Researcher: An isoleucine on one of the target's helices stands out, with the binder's second helix lying right across it. The target is a bacterial putative Se/S carrier protein-like domain-containing protein, and the binder is a 92-residue minibinder.

The target sequence is: MKCVFIFESIHRVMKAEKLLKGKGIKIDLVPVPREISSDCGVAIELSTDSEKEACLLLGENKVSILECYARGPEGRFEKKVEIKI

The starting binder is: HLSADEIEARIIEIAQRVAHEFVPPLRSKALIDALLAAALLYRRSGDAQGLRDFMRDYYENHIDKFSALGLNAALIDEISREFAAEMKRLFQ

Co-folded model of the target and the binder:
Amino acid sequence: MKCVFIFESIHRVMKAEKLLKGKGIKIDLVPVPREISSDCGVAIELSTDSEKEACLLLGENKVSILECYARGPEGRFEKKVEIKI
Amino acid sequence: HLSADEIEARIIEIAQRVAHEFVPPLRSKALIDALLAAALLYRRSGDAQGLRDFMRDYYENHIDKFSALGLNAALIDEISREFAAEMKRLFQ
């Protein structure tokens, strides 16, 4: 299962990508789905198994995640309630 | 051979240069940010049509913002074609 991190700007995405890749966390950059409102247009997709590690790393580096969504195998998005920052 | 950081710097430089051909520098942030997003997706996919499709879709979802800059669909298509050519050259 995958999750998708939404950021407030492309510059936040760029910083997040560098941090996550630098830590060896596997990510992908994807267009923000039309169902999700975003000014940025690009989101970071990663395995749900890496979600907690990714959130801790980004938080330690002051890169705020605006929203997090779960993406099922069929491509459906469900907003995750547990992201609190 | 360019490093990841050098490629990123070139993407930013190109996005600024292309944007400034169409929008005054003081008002170009929104267009530059859209081009940066398109470039990051292109870097992953190598898909120039995908870049143009992203730009058109992004424009359609932010019409008020781009209309305020004097941009319309035709100009976005022209910008996208020019930027896609620059990305192909950079990643060749």

Modeller: That residue is the target's I10. The site also takes in helical M14, E17 and K18, strand residues D28 to P31 and V42, and nearby loops. Every structure and outcome here is a computed prediction, with no binding measurement behind it.

Researcher: In binder helix 2, R44 lies against target D28 and forms a salt bridge with it. Does R44Q undermine what the starting design does well?

Modeller: No, it is predicted to build on it. Q44 gives up the salt bridge, but rests against target L29 and hydrogen bonds to its backbone. An amide probably suits the exposed backbone of this strand. The R44Q mutant becomes the running best.

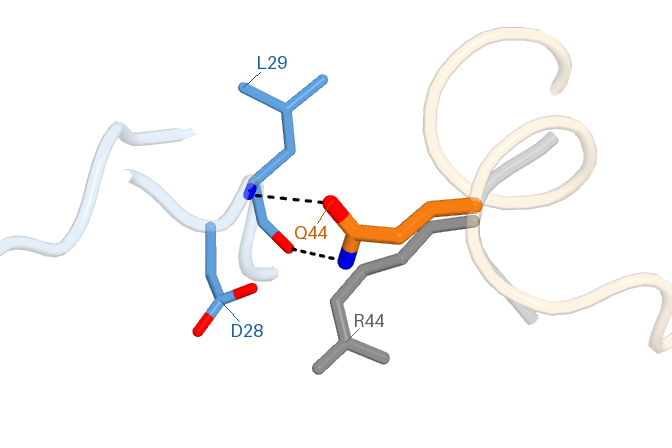
R44Q is shown with target D28 and L29, with the old side chain gray, the new one orange and target residues blue. The close-ups each come from a single predicted structure, whose polar contacts are dashed; some don't hold up in repeat predictions, and the text doesn't count them.

Researcher: E8, in binder helix 1, touches target M14 and pairs with target K18. Is E8Q enhancing, neutral or detrimental for affinity?

Modeller: Neutral, as modelled. Q8 keeps the M14 contact and loses the salt bridge, suggesting that this charge pair contributes little. The running best stands.

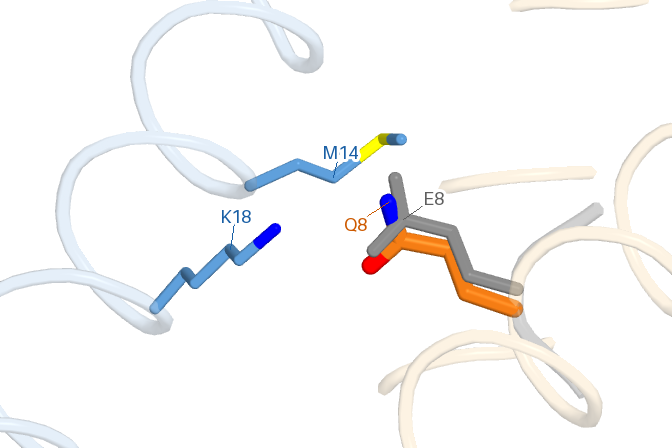
E8Q is shown with target M14 and K18.

Researcher: Binder Q44 bonds to the backbone of target L29, while binder loop residue H62 grazes target S38 and D39. With Q44N and H62N, is binding tightened or loosened?

Modeller: Loosened, by the look of the prediction, so neither is kept. N44 only brushes L29, and N62 has no lasting contact. Asparagine is one carbon shorter than glutamine and may not reach the backbone, though H62N could share the blame.

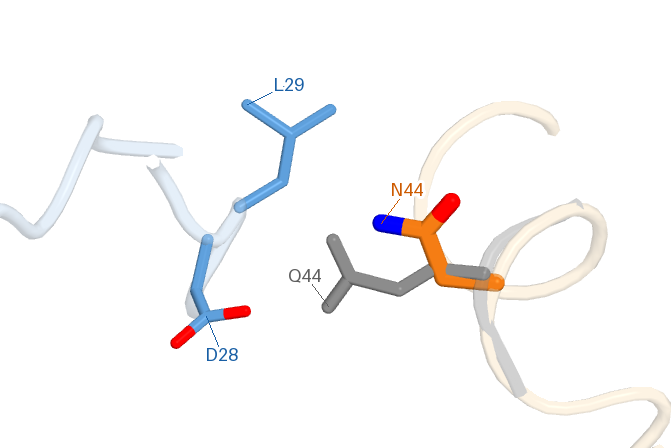
Q44N is shown with target D28 and L29.

Researcher: L41, in binder helix 2, nestles among target L29, V30, P31 and V42. Would you expect L41R to help engagement?

Modeller: No, I would expect it to hinder engagement greatly. R41 retains only P31 and V42. Binder K65 gains a salt bridge to target D39, but binder D33 loses its hydrogen bond to target H11. Placing a charge in this nonpolar patch is probably costly.

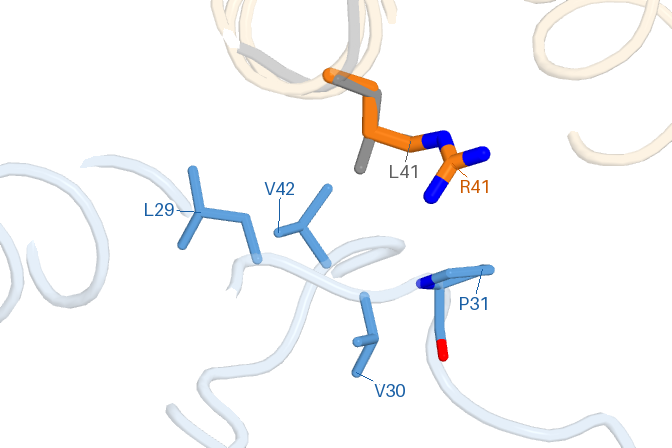
L41R is shown with target L29, V30, P31 and V42.

Researcher: L41V puts a smaller nonpolar side chain on that same patch. Is this mutant predicted to bind more strongly?

Modeller: No, it is predicted to bind far more weakly. V41 makes just a glancing contact with target V42. Being hydrophobic seems insufficient without leucine's reach.

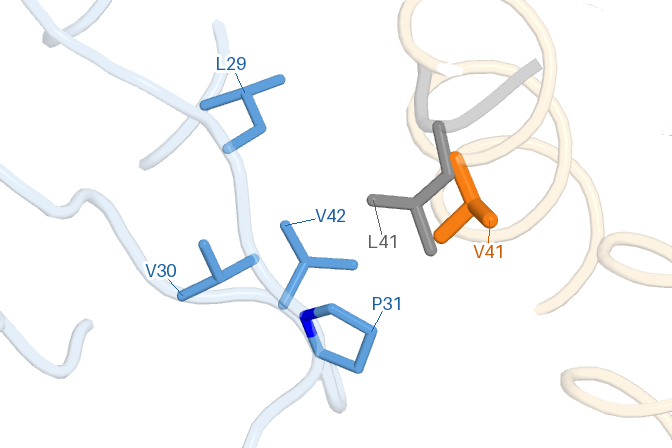
L41V is shown with target L29, V30, P31 and V42.

Researcher: I12, in binder helix 1, leans on target M14. R43, in binder helix 2, forms a salt bridge with target E17, close to the like charge of target K21. Is binding diminished with I12Y and R43Q?

Modeller: Yes, predicted binding is diminished. Neither new residue holds a steady contact, although binder Q44 now touches target D28. The missing salt bridge or a poorly fitting tyrosine could be responsible, and this mutant cannot separate them.

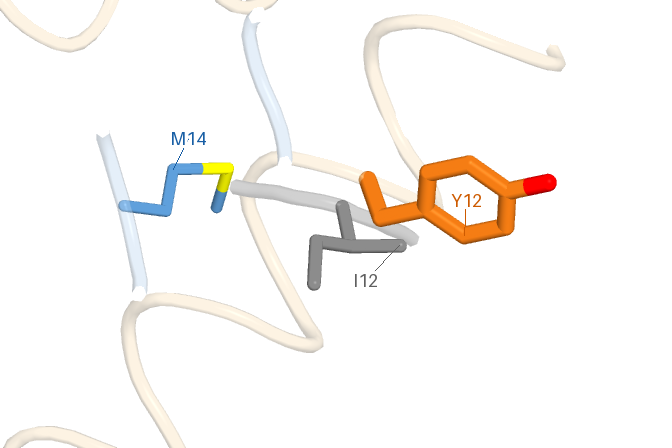
I12Y is shown with target M14.

Researcher: Binder L36, in helix 2, touches target I10, and binder F54, in helix 3, covers target G41 and V42. Do L36F and F54L together undermine the running best?

Modeller: Yes, severely, in the prediction. F36 reaches target I10 and M14, and L54 shifts to target P31. Binder I12 loses M14, and binder D33 loses its bond to target H11. Redistributing the bulk may disturb how the helices sit, but neither edit can be singled out.

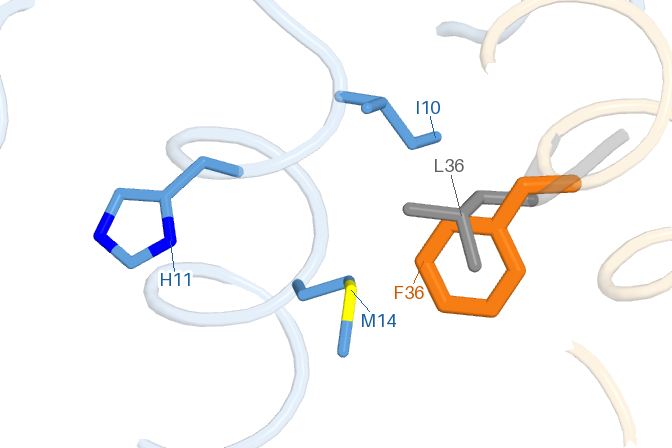
L36F is shown with target I10, H11 and M14.

Researcher: In binder helix 2, L40 spans target I10 and L29, beside L41 on its strand patch. How would you classify the effect of L40I with L41I on affinity?

Modeller: Detrimental, as computed. I40 keeps its partners and adds target M14, while I41 holds target P31 and V42 but loses L29 and V30. Binder F54 gains P31, and binder I12 loses M14. Isoleucine branches nearer the backbone than leucine, so shape is a plausible cause at either position.

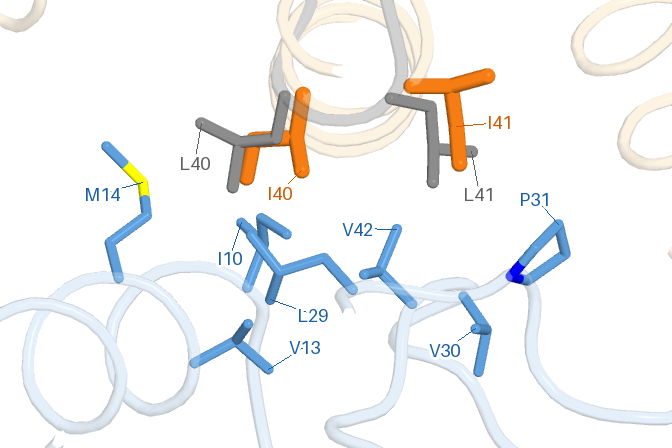
L40I and L41I are shown with target I10, V13, M14, L29, V30, P31 and V42.

Researcher: The running best still has L41 against target L29, V30, P31 and V42. Does L41Q tighten or loosen binding?

Modeller: It loosens modelled binding a great deal. Q41 touches only P31 and V42. Its polar amide is probably a poor substitute for leucine's branched, greasy tip, so leucine stays.

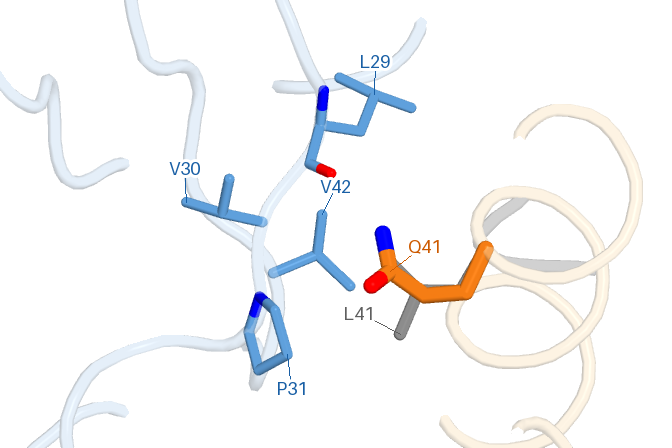
L41Q is shown with target L29, V30, P31 and V42.

Researcher: Binder R43 pairs with target E17 near target K21. Should R43K help the binder engage?

Modeller: No, predicted engagement seems unaffected. K43 preserves the salt bridge, and the close approach to K21 disappears without evident benefit. Either positive side chain appears to serve, and the running best keeps arginine.

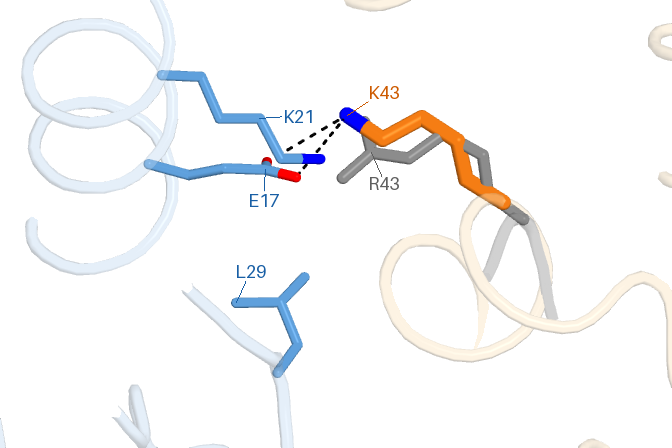
R43K is shown with target E17, K21 and L29.

Researcher: D5, in binder helix 1, forms a salt bridge with target K18, as binder R43 does with target E17. Is the mutant with D5A and R43P predicted to bind more strongly?

Modeller: No, its computed binding is much weaker. Both positions let go of the target. Binder D33 also loses its bond to target H11, and binder Q44 comes away from target L29. Proline lacks the backbone hydrogen a helix relies on and may distort helix 2, though D5A could contribute.

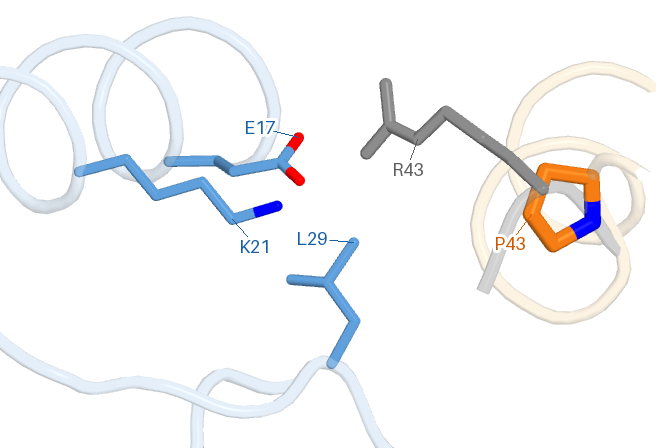
R43P is shown with target E17, K21 and L29.

Researcher: Binder L36 sits against target I10, and binder L41 against the strand patch. Is binding diminished with L36N and L41Y?

Modeller: Yes, predicted binding is greatly diminished. The binder has no reliable placement, so there are no new contacts to describe. A polar residue beside I10 and a large ring at the strand could each spoil the nonpolar face, but that is conjecture.

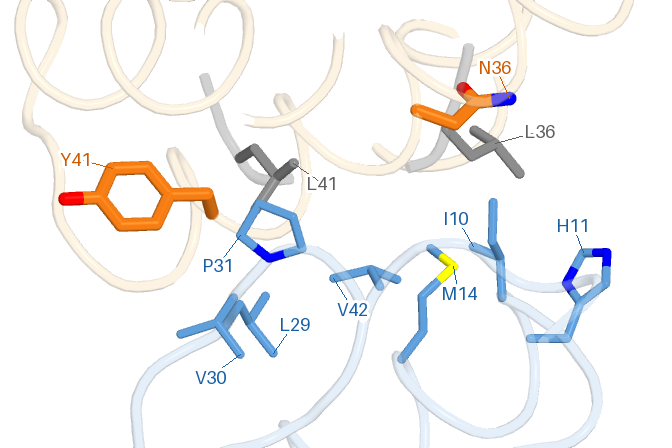
L36N and L41Y are shown with target I10, H11, M14, L29, V30, P31 and V42.

Researcher: Binder I12 contacts target M14. Does I12M undermine what the running best does well?

Modeller: No, it is predicted to keep pace. M12 leaves M14 and just skims target H11, which suggests that the original contact is dispensable. The running best still carries R44Q alone.

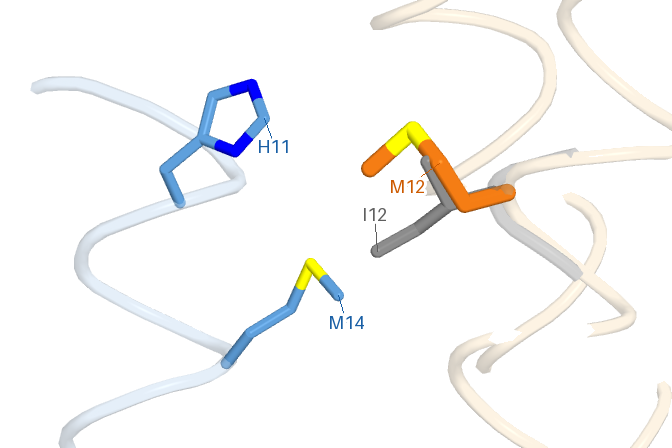
I12M is shown with target H11 and M14.

Researcher: Binder E8 lies against target M14 and pairs with target K18. Is E8Y enhancing, neutral or detrimental?

Modeller: Detrimental to predicted affinity. Y8 still touches M14 and adds hydrogen bonds to its backbone and to target E17. The salt bridge goes, but E8Q loses that without penalty, so the contacts don't explain the decline. The bulky ring may be awkward here.

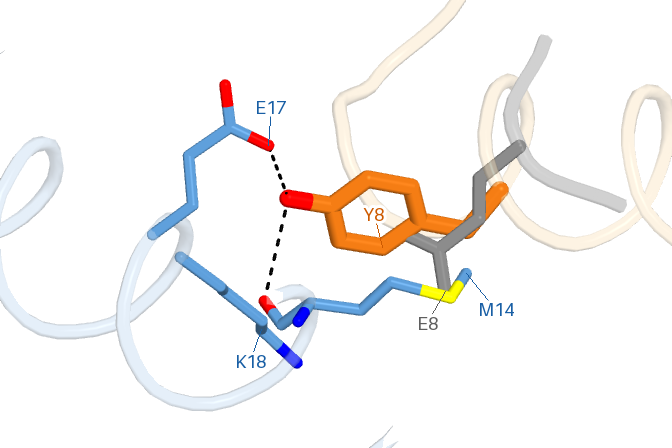
E8Y is shown with target M14, E17 and K18.

Researcher: N61, in binder helix 3, has no consistent contact with the target. With N61R, is binding tightened or loosened?

Modeller: Tightened, going by the prediction. R61 hydrogen bonds to the backbone of target loop residues V32, P33 and I36. Arginine's length probably lets it offer hydrogen bonds to carbonyls that asparagine cannot reach. N61R joins R44Q in the running best.

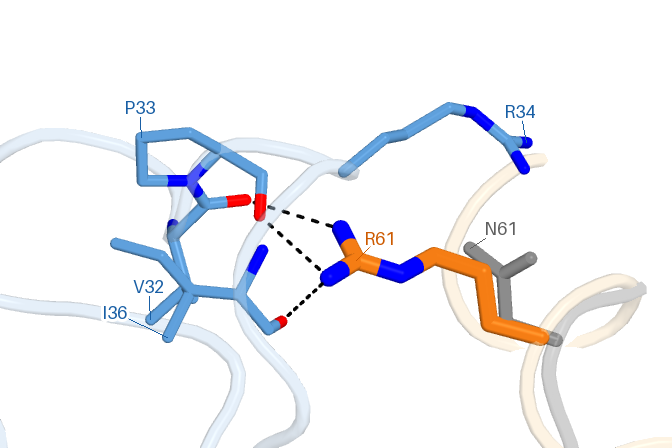
N61R is shown with target V32, P33, R34 and I36.

Researcher: In binder helix 2, D33 touches target I10 and bonds to target H11, while Q44 holds the backbone of target L29. Would you expect D33V with Q44G to help?

Modeller: No, the pair is expected to hinder engagement badly. No trustworthy bound arrangement emerges. Neither replacement can make a side-chain hydrogen bond, so the helix may lose its anchoring at both ends of the contact face. Each edit's share is unclear.

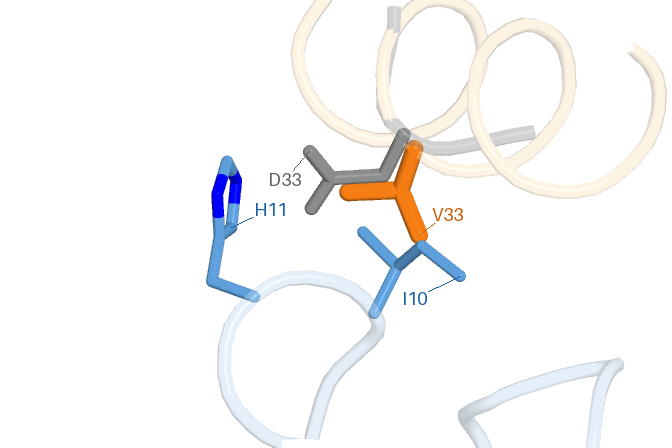
D33V is shown with target I10 and H11, with the mutant laid onto the earlier design's pose.

Researcher: Take R43P alone, replacing the binder's salt-bridge partner for target E17. Is that mutant predicted to bind more strongly?

Modeller: No, it is predicted to bind far more weakly. P43 has no stable contact, binder A37 loses target V42, and binder Q44 loses both its bond and its packing with target L29. Proline is therefore damaging without D5A, and the spread to neighbouring positions suggests a distorted helix.

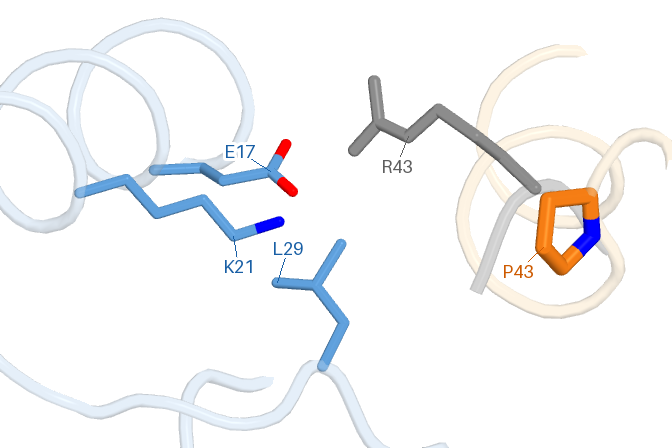
R43P is shown with target E17, K21 and L29.

Researcher: Binder A37, in helix 2, touches target I10 and V42. Binder Y58, in helix 3, rests on target G41 and bonds to the backbone of target D39. Is binding diminished with A37G and Y58Q?

Modeller: No, predicted binding is enhanced, and both edits are kept. G37 only brushes I10 and V42, Q58 grazes G41, and binder F54 gains target P31. These mostly lighter contacts don't readily explain the improvement. Smaller side chains might let the helices settle differently, but neither edit can take the credit alone.

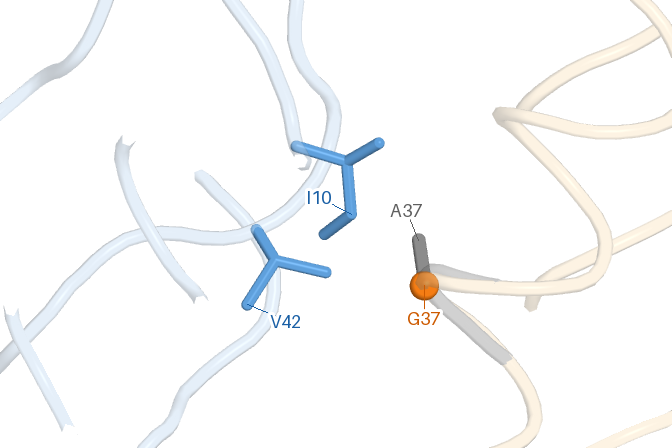
A37G is shown with target I10 and V42.

Researcher: Which design is best overall?

Modeller: The one carrying A37G, R44Q, Y58Q and N61R, which ranks far above the start and has a confidently predicted interface.

Its sequence is: HLSADEIEARIIEIAQRVAHEFVPPLRSKALIDALLGAALLYRQSGDAQGLRDFMRDQYERHIDKFSALGLNAALIDEISREFAAEMKRLFQ

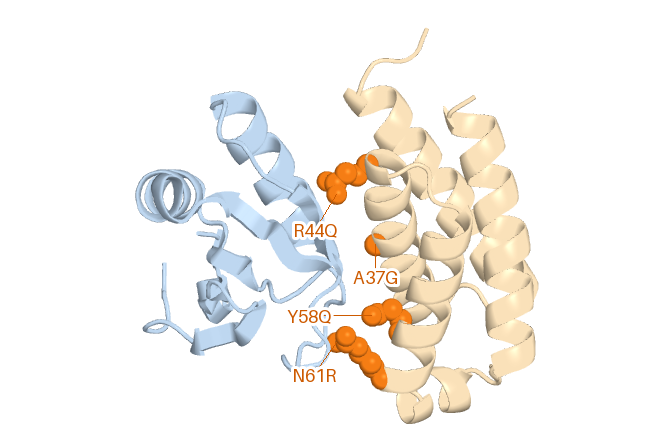
The whole final complex is shown with the target pale blue, the binder pale orange and the side chains that differ from the start as orange spheres.

Researcher: What does this target want from a binder?

Modeller: The predictions favor an intact helix 2 with a nonpolar face: binder L36 and L40 against target I10, and binder L41 on target L29, V30, P31 and V42, with binder F54 alongside. The case for leucine is clearest at 41, where smaller, polar and charged replacements each fare much worse.

Around that core, they favor side chains long enough to hydrogen bond to the target's backbone: glutamine at binder 44 for L29, and arginine at binder 61 for the loop, where its final partner is V32. Binder 43 suits arginine or lysine opposite target E17. The final model also has binder D33 bonded to target H11 and binder D57 and E60 paired with target R34, though no mutant isolates those contacts. Glycine at binder 37 and glutamine at 58 are supported only as a pair.

Helix 1 looks more forgiving, accepting glutamine at 8 or methionine at 12. The predictions advise against tyrosine at binder 8, proline at 43, and giving up the leucine at 41.